# Changing a minibinder against a Kaistella HIT protein

A loop methionine offers its flexible, nonpolar side chain at the binding site of this target, a histidine triad (HIT) family protein from Kaistella. All structures and outcomes here are computed predictions, untested by experiment.

Target sequence: MASIFTKIVKGEISAYVIAEDAENLAFLDAMPLVEGHTLVIPKEETDFIFDLESEAYKNLWAFAQKVAKKLEVAYPAKRIAVAVVGLEVPHAHIHLIPISKMEDMNFKNARLEFSEEEYKRIQQRIVNSEALNL

Starting binder, 94 residues: QSIFEALYTVPPQYFFWIANQGQFEAERELKETDDPEEQALLREIIELFKALKASAKKRLASGSSFSSFSPEEERLYEKLIDAIDKYLEYKRKQ

In silico complex, binder last:
Amino acid sequence: MASIFTKIVKGEISAYVIAEDAENLAFLDAMPLVEGHTLVIPKEETDFIFDLESEAYKNLWAFAQKVAKKLEVAYPAKRIAVAVVGLEVPHAHIHLIPISKMEDMNFKNARLEFSEEEYKRIQQRIVNSEALNL
Amino acid sequence: QSIFEALYTVPPQYFFWIANQGQFEAERELKETDDPEEQALLREIIELFKALKASAKKRLASGSSFSSFSPEEERLYEKLIDAIDKYLEYKRKQ
């Protein structure tokens, strides 16, 4: 059946979307390790990220790069860590995690909880951050 | 369509992707009502969402994979569905 991320793509379940193009979507993680923890997904449902067709794979990572640059502007004192895990949701997804130290990206860490107002503030902060590329 | 209704159609292993929205919806409803019975039903719903999320966070911290509910989480989920059913029935009668 359709993955939970496909339901988000179709608008059947809401998410805090921060970026989108024709083939890809970026939104805030529901159980974040840190503020700004973002997922980047292809709209096409494929379980294993390395099974994506070559052009879709390239486009996904190019989109992820653009999202990471937005996150860098939003969180200028942090490095944007990248991870691919894929064990919990059978839909390819890239983690983009604003970190200050290695232990910030430990998936065993306590997950943060944000209020609705905090999620909206975080979303708006990132959405309003423009990478200056001339 | 209300996120509460989505709980009946989404498999339990995907609960956390809708749990924040469900809690936020109940919290918004709580702020908009002065009815003590409605308030009590909504407070129970909110606490059950929080309890389920707290349980999942604890299991993740211990290194457990989260692909299904634990037995305790199944009991909390059943209580949550029951509480939502009671709330929706109460609202339908108003």

That methionine is target M31, which the binder meets with helices 2 and 3. Each design changes binder residues in the incumbent, the best design so far.

## Y14K and L60N

Problem. Binder Y14 in helix 2 rests on target I4, and L60 in helix 3 on target M31 and R111. Assess whether Y14K with L60N damages binding.

Solution. It does; predicted binding suffers greatly. K14 and N60 hydrogen-bond to the target backbone at E88 and N109 respectively, but the old packing disappears, as does binder K31's salt bridge to target E117. The polar contacts probably cannot repay the lost nonpolar burial.

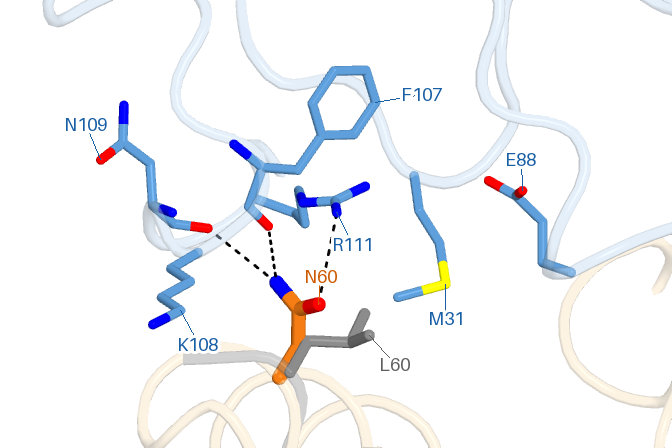
L60N is shown with the old side chain gray, the new orange, and target residues including M31, N109 and R111 blue. Each close-up shows one of several predicted models, with close polar atoms joined by dashes; the description keeps to bonds found in a majority of the models.

## I18E, F24L and K31L

Problem. Along binder helix 2, I18 touches target I13, F24 lies against target S115, E116 and Y119, and K31 pairs with target E117. Would the I18E, F24L, K31L design outcompete the incumbent?

Solution. No, it is predicted to lose badly. No reliable placement emerges, so contacts cannot explain why. Charge beside an isoleucine, a missing ring and a removed salt bridge are all plausible costs.

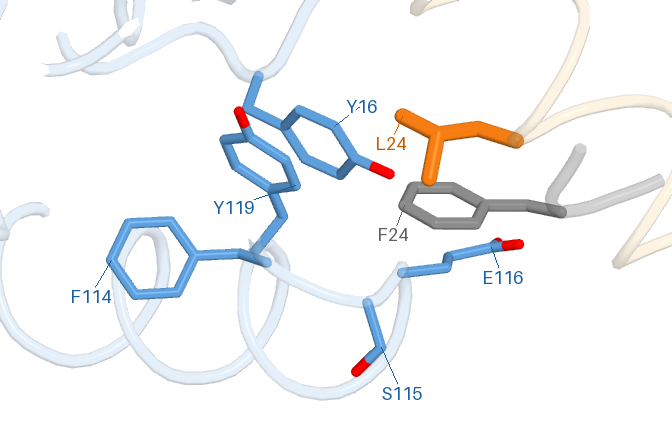
F24L is shown with target Y16, S115, E116 and Y119.

## I18R and G63P

Problem. Binder I18 meets target I13, while loop residue G63 grazes target K108. Is the I18R, G63P design going to bind worse?

Solution. Yes, far worse in the prediction. R18 still meets target I13, and P63 has no lasting contact. Despite gains at target L87, E88 and R111, binder N20 loses its hydrogen bonds to target A30 and Y119. Either the added charge or the stiffer loop may shift the binder.

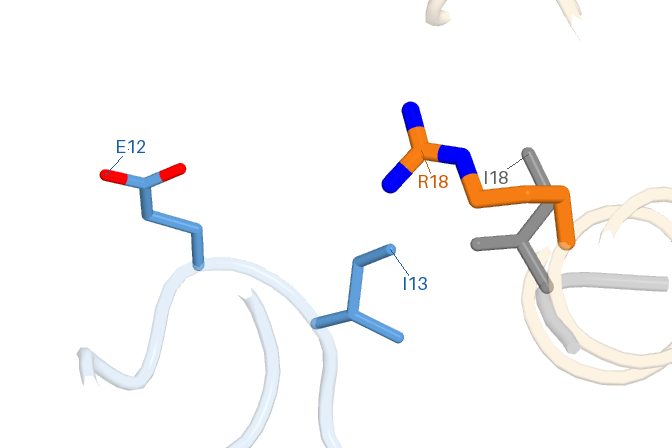
I18R is shown with target E12 and I13.

## Q23L, F24Y and K53M

Problem. Binder Q23 in helix 2 brushes target E113, with which K53 in helix 3 forms a salt bridge. F24 covers target S115, E116 and Y119. Is binding lost with Q23L, F24Y and K53M?

Solution. Yes, predicted binding declines steeply, with no dependable arrangement to inspect. Target E113 may be left without a polar partner, or the tyrosine hydroxyl may fit poorly.

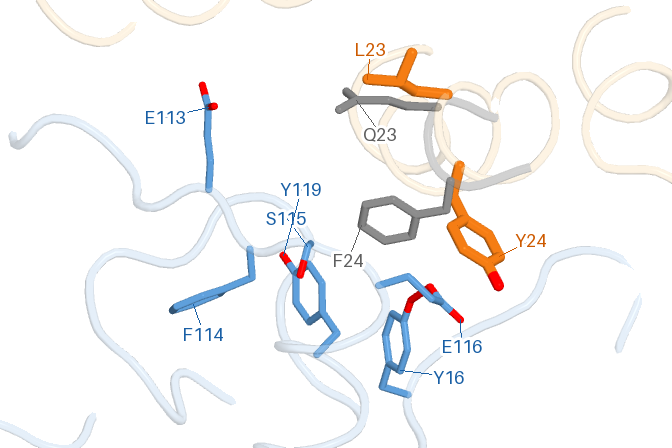
F24Y and Q23L are shown with target E113, S115, E116 and Y119.

## F24L, K57R and A61R

Problem. Binder F24 sits against target S115, E116 and Y119. In helix 3, K57 pairs with target E113 and A61 skims target K108. Do F24L, K57R and A61R impair binding?

Solution. Yes, modelled binding is severely impaired, and the binder's position becomes uncertain. Leucine may fill the ring's space poorly, or the arginines may crowd the interface.

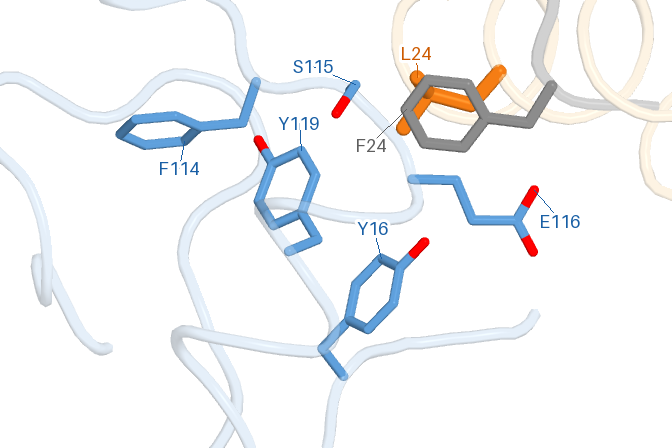
F24L is shown among target Y16, F114, E116 and Y119.

## R28M and K53S

Problem. Binder R28 in helix 2 lies along target E116 in a salt bridge, and K53 pairs with target E113. Does R28M with K53S favour binding or disfavour it?

Solution. It strongly disfavours predicted binding. No trustworthy complex results, but both changes remove positive partners of target glutamates, suggesting that charge pairing matters here.

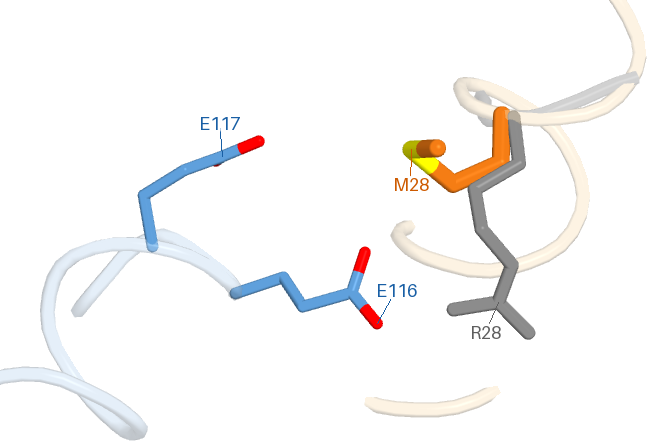
R28M, laid onto the earlier design's pose, is shown with target E116 and E117.

## A6I, Y14E and S67L

Problem. Binder A6 in helix 1 and S67 in a loop make no consistent contact, while Y14 rests on target I4. Assess whether A6I, Y14E and S67L damage binding.

Solution. They don't; predicted binding improves, and this design becomes the incumbent. I6 reaches target I13, L67 meets target E88, and K57 gains target M31. E14 still touches target I4 and now hydrogen-bonds to its backbone. Wider packing and a carboxylate suited to a backbone NH may both contribute.

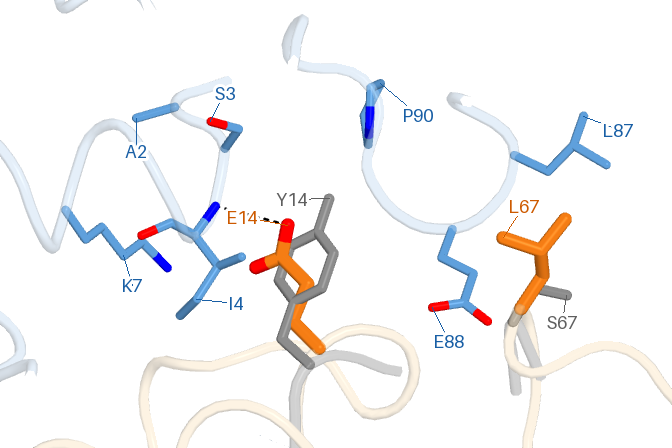
Y14E and S67L are shown with target S3, I4, E88 and P90.

## F24V, R28Y and K57E

Problem. Binder F24 covers target S115, E116 and Y119, and R28 pairs with target E116. K57 touches target M31 and R111, bonds to the L112 backbone and pairs with E113. Would the F24V, R28Y, K57E design outcompete the incumbent?

Solution. No, it is expected to lose heavily. V24 gives up target S115, Y28 touches target E116 without a salt bridge, and E57 meets only target A110. Despite gains around target P90, lost charge pairing and thinner packing probably dominate.

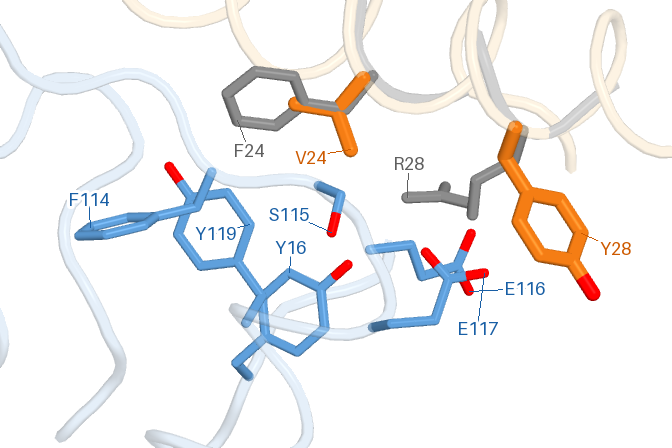
F24V and R28Y are shown with target S115, E116 and Y119, the old binder laid onto the new pose.

## W17H and I18V

Problem. In binder helix 2, W17 spans target I4, F5, D29, A30, L39 and V89, and I18 touches target I4 and I13. Is the W17H, I18V design going to bind worse?

Solution. No, about equally by prediction, so the incumbent stays. H17 keeps target I4 and V89 and hydrogen-bonds to E88, while V18 keeps the isoleucine's partners. The new bond may offset the smaller ring's reduced packing.

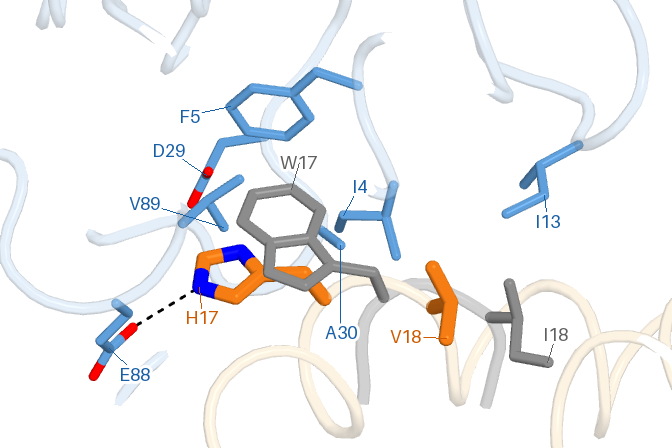
W17H and I18V are shown with target I4, I13, E88 and V89.

## T9E, W17H and Q21M

Problem. Binder T9 in helix 1 grazes target K7. In helix 2, W17 fills the patch around target I4 and V89, and Q21 hydrogen-bonds to target S14. Is binding lost with T9E, W17H and Q21M?

Solution. No, predicted binding is roughly preserved, and the incumbent stays. E9 forms a salt bridge with target K7, H17 bonds to target E88, and M21 leans on target S14 and Y16. Lost hydrogen bonds, to target S14 and from binder E14 to target I4, may cancel these gains.

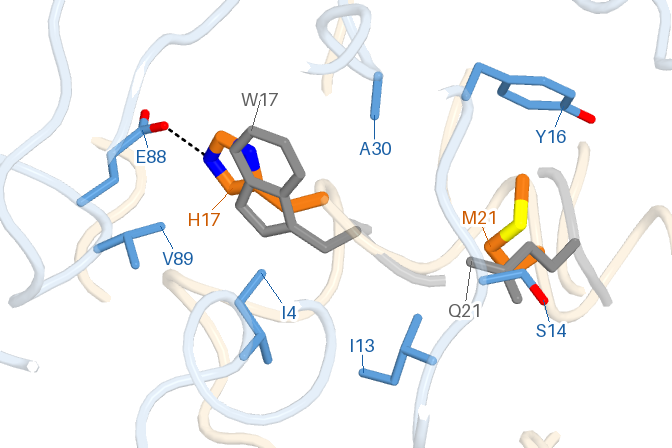
W17H and Q21M are shown with target I4, S14, Y16 and E88.

## F16Y and K57E

Problem. Binder F16 in helix 2 touches target M31, and K57 engages target M31, R111, L112 and E113. Do F16Y and K57E impair binding?

Solution. Yes, computed binding is impaired. Y16 keeps target M31. E57 keeps target R111 but loses the backbone bond and salt bridge, placing negative charge near target E113. Repulsion is a likely cause, though the added hydroxyl is not tested separately.

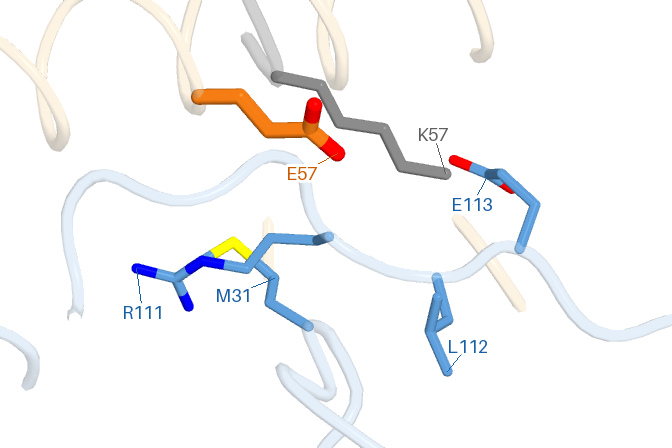
K57E is shown with target M31, R111, L112 and E113.

## W17H and F66L

Problem. Binder W17 occupies the patch around target I4 and V89, and loop residue F66 touches target M31. Does W17H with F66L favour binding or disfavour it?

Solution. It favours predicted binding, and both changes are carried forward. H17 again bonds to target E88. L66 keeps target M31 and adds packing and a bond from its own backbone to target E88. Since the earlier W17H designs only tie, F66L may supply the gain, alone or together with the histidine.

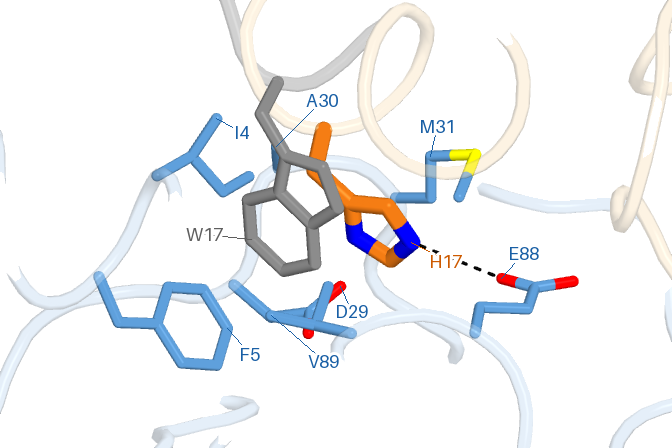
W17H is shown with target I4, M31, E88 and V89.

## E14T, F16Y and A61T

Problem. Binder E14 touches target I4 and P90 and bonds to the I4 backbone. F16 now only brushes target A30 and M31, and A61 skims target K108. Assess whether E14T, F16Y and A61T damage binding.

Solution. They do; predicted binding suffers greatly. T14, Y16 and T61 rest on target I4, M31 and K108 respectively. However, the I4 backbone bond disappears, as do the bonds from binder H17 and L66 to target E88. Fresh contacts apparently cannot replace this polar network.

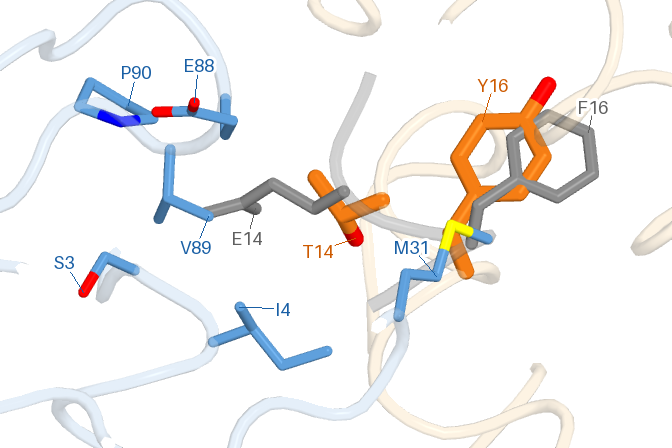
E14T and F16Y are shown with target I4, M31, E88 and P90.

## Q21F and L66A

Problem. Binder Q21 touches target I13 and bonds to the S14 backbone, while L66 holds target M31 and E88. Would the Q21F, L66A design outcompete the incumbent?

Solution. No, it is predicted to fall far behind. F21 spreads over target S14, A15 and Y16, but its ring cannot supply the hydrogen bond. A66 scarcely reaches target E88. Either loss could be responsible.

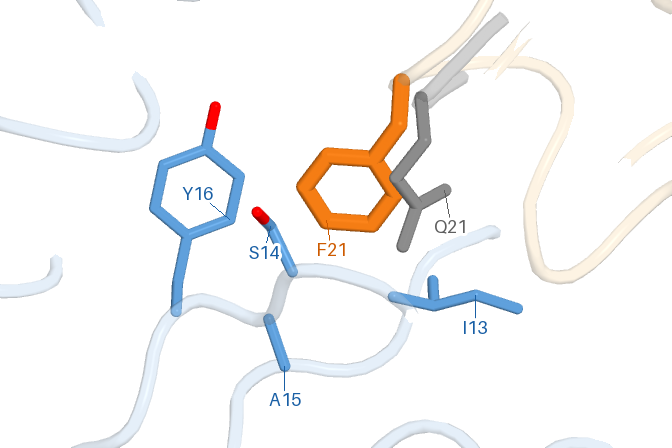
Q21F is shown with target I13, S14, A15 and Y16.

## Q13N and A56G

Problem. Binder Q13 in helix 2 only grazes target E88, and A56 in helix 3 has no persistent contact. Is the Q13N, A56G design going to bind worse?

Solution. No, better by prediction, and it becomes the incumbent. N13 hydrogen-bonds to the target E88 backbone, perhaps because the shorter amide fits the gap. G56 makes no lasting contact, so its role is unexplained, though neighbouring K57 regains its bond to the target L112 backbone.

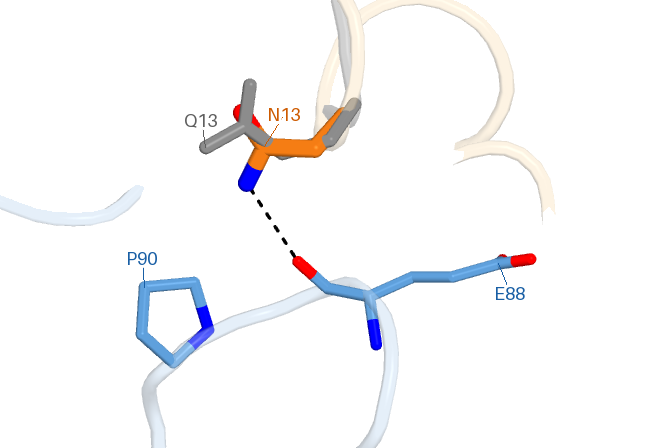
Q13N is shown with target E88 and P90.

## I18L and L67N

Problem. Binder I18 sits against target I4 and I13, and loop residue L67 against target E88. Is binding lost with I18L and L67N?

Solution. Yes, predicted binding declines. Both positions keep their partners, and N67 adds a bond to the target L87 backbone. Yet binder I3, I6 and V10 lose target I13, E12 and I4 respectively. Leucine's different branching may nudge helix 1 away, although N67 could also contribute.

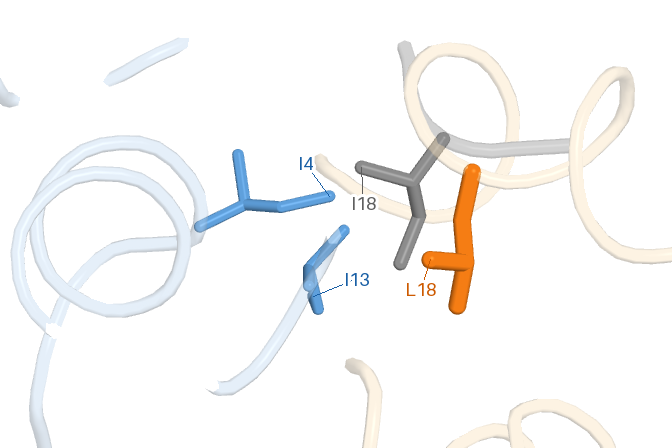
I18L is shown with target I4 and I13.

## What this target wants

The best design carries A6I, Q13N, Y14E, W17H, A56G, F66L and S67L, and is predicted to bind far better than the start.

Final sequence: QSIFEILYTVPPNEFFHIANQGQFEAERELKETDDPEEQALLREIIELFKALKASGKKRLASGSSLLSFSPEEERLYEKLIDAIDKYLEYKRKQ

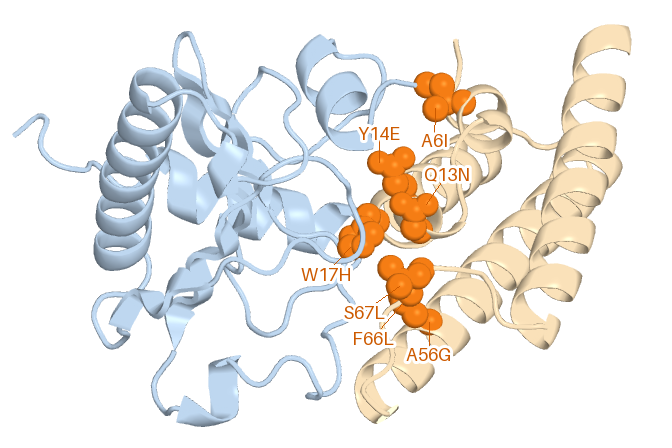
The final complex is shown with the target pale blue, the binder pale orange, and side chains that differ from the start as orange spheres.

Because changes always come in groups, individual preferences remain inferences. The predictions favour nonpolar binder residues I3, I6, V10 and I18 over target I4 and I13, and F16, L60 and L66 around target M31. They favour keeping F24 against target Y16, S115, E116 and Y119, with positive R28, K53 and K57 facing target E116 and E113.

They also favour well-placed hydrogen bonds: binder N13, H17 and the L66 backbone to target E88, with binder L67 packed alongside; E14 to target I4; N20 to target A30 and Y119; and Q21 to target S14.

They disfavour designs that remove those positive charges, put an acid at binder position 57 or a charge at 18, replace F24, or trim L66 to alanine. A new contact is worth little in these predictions if established packing or hydrogen bonds are lost to make it.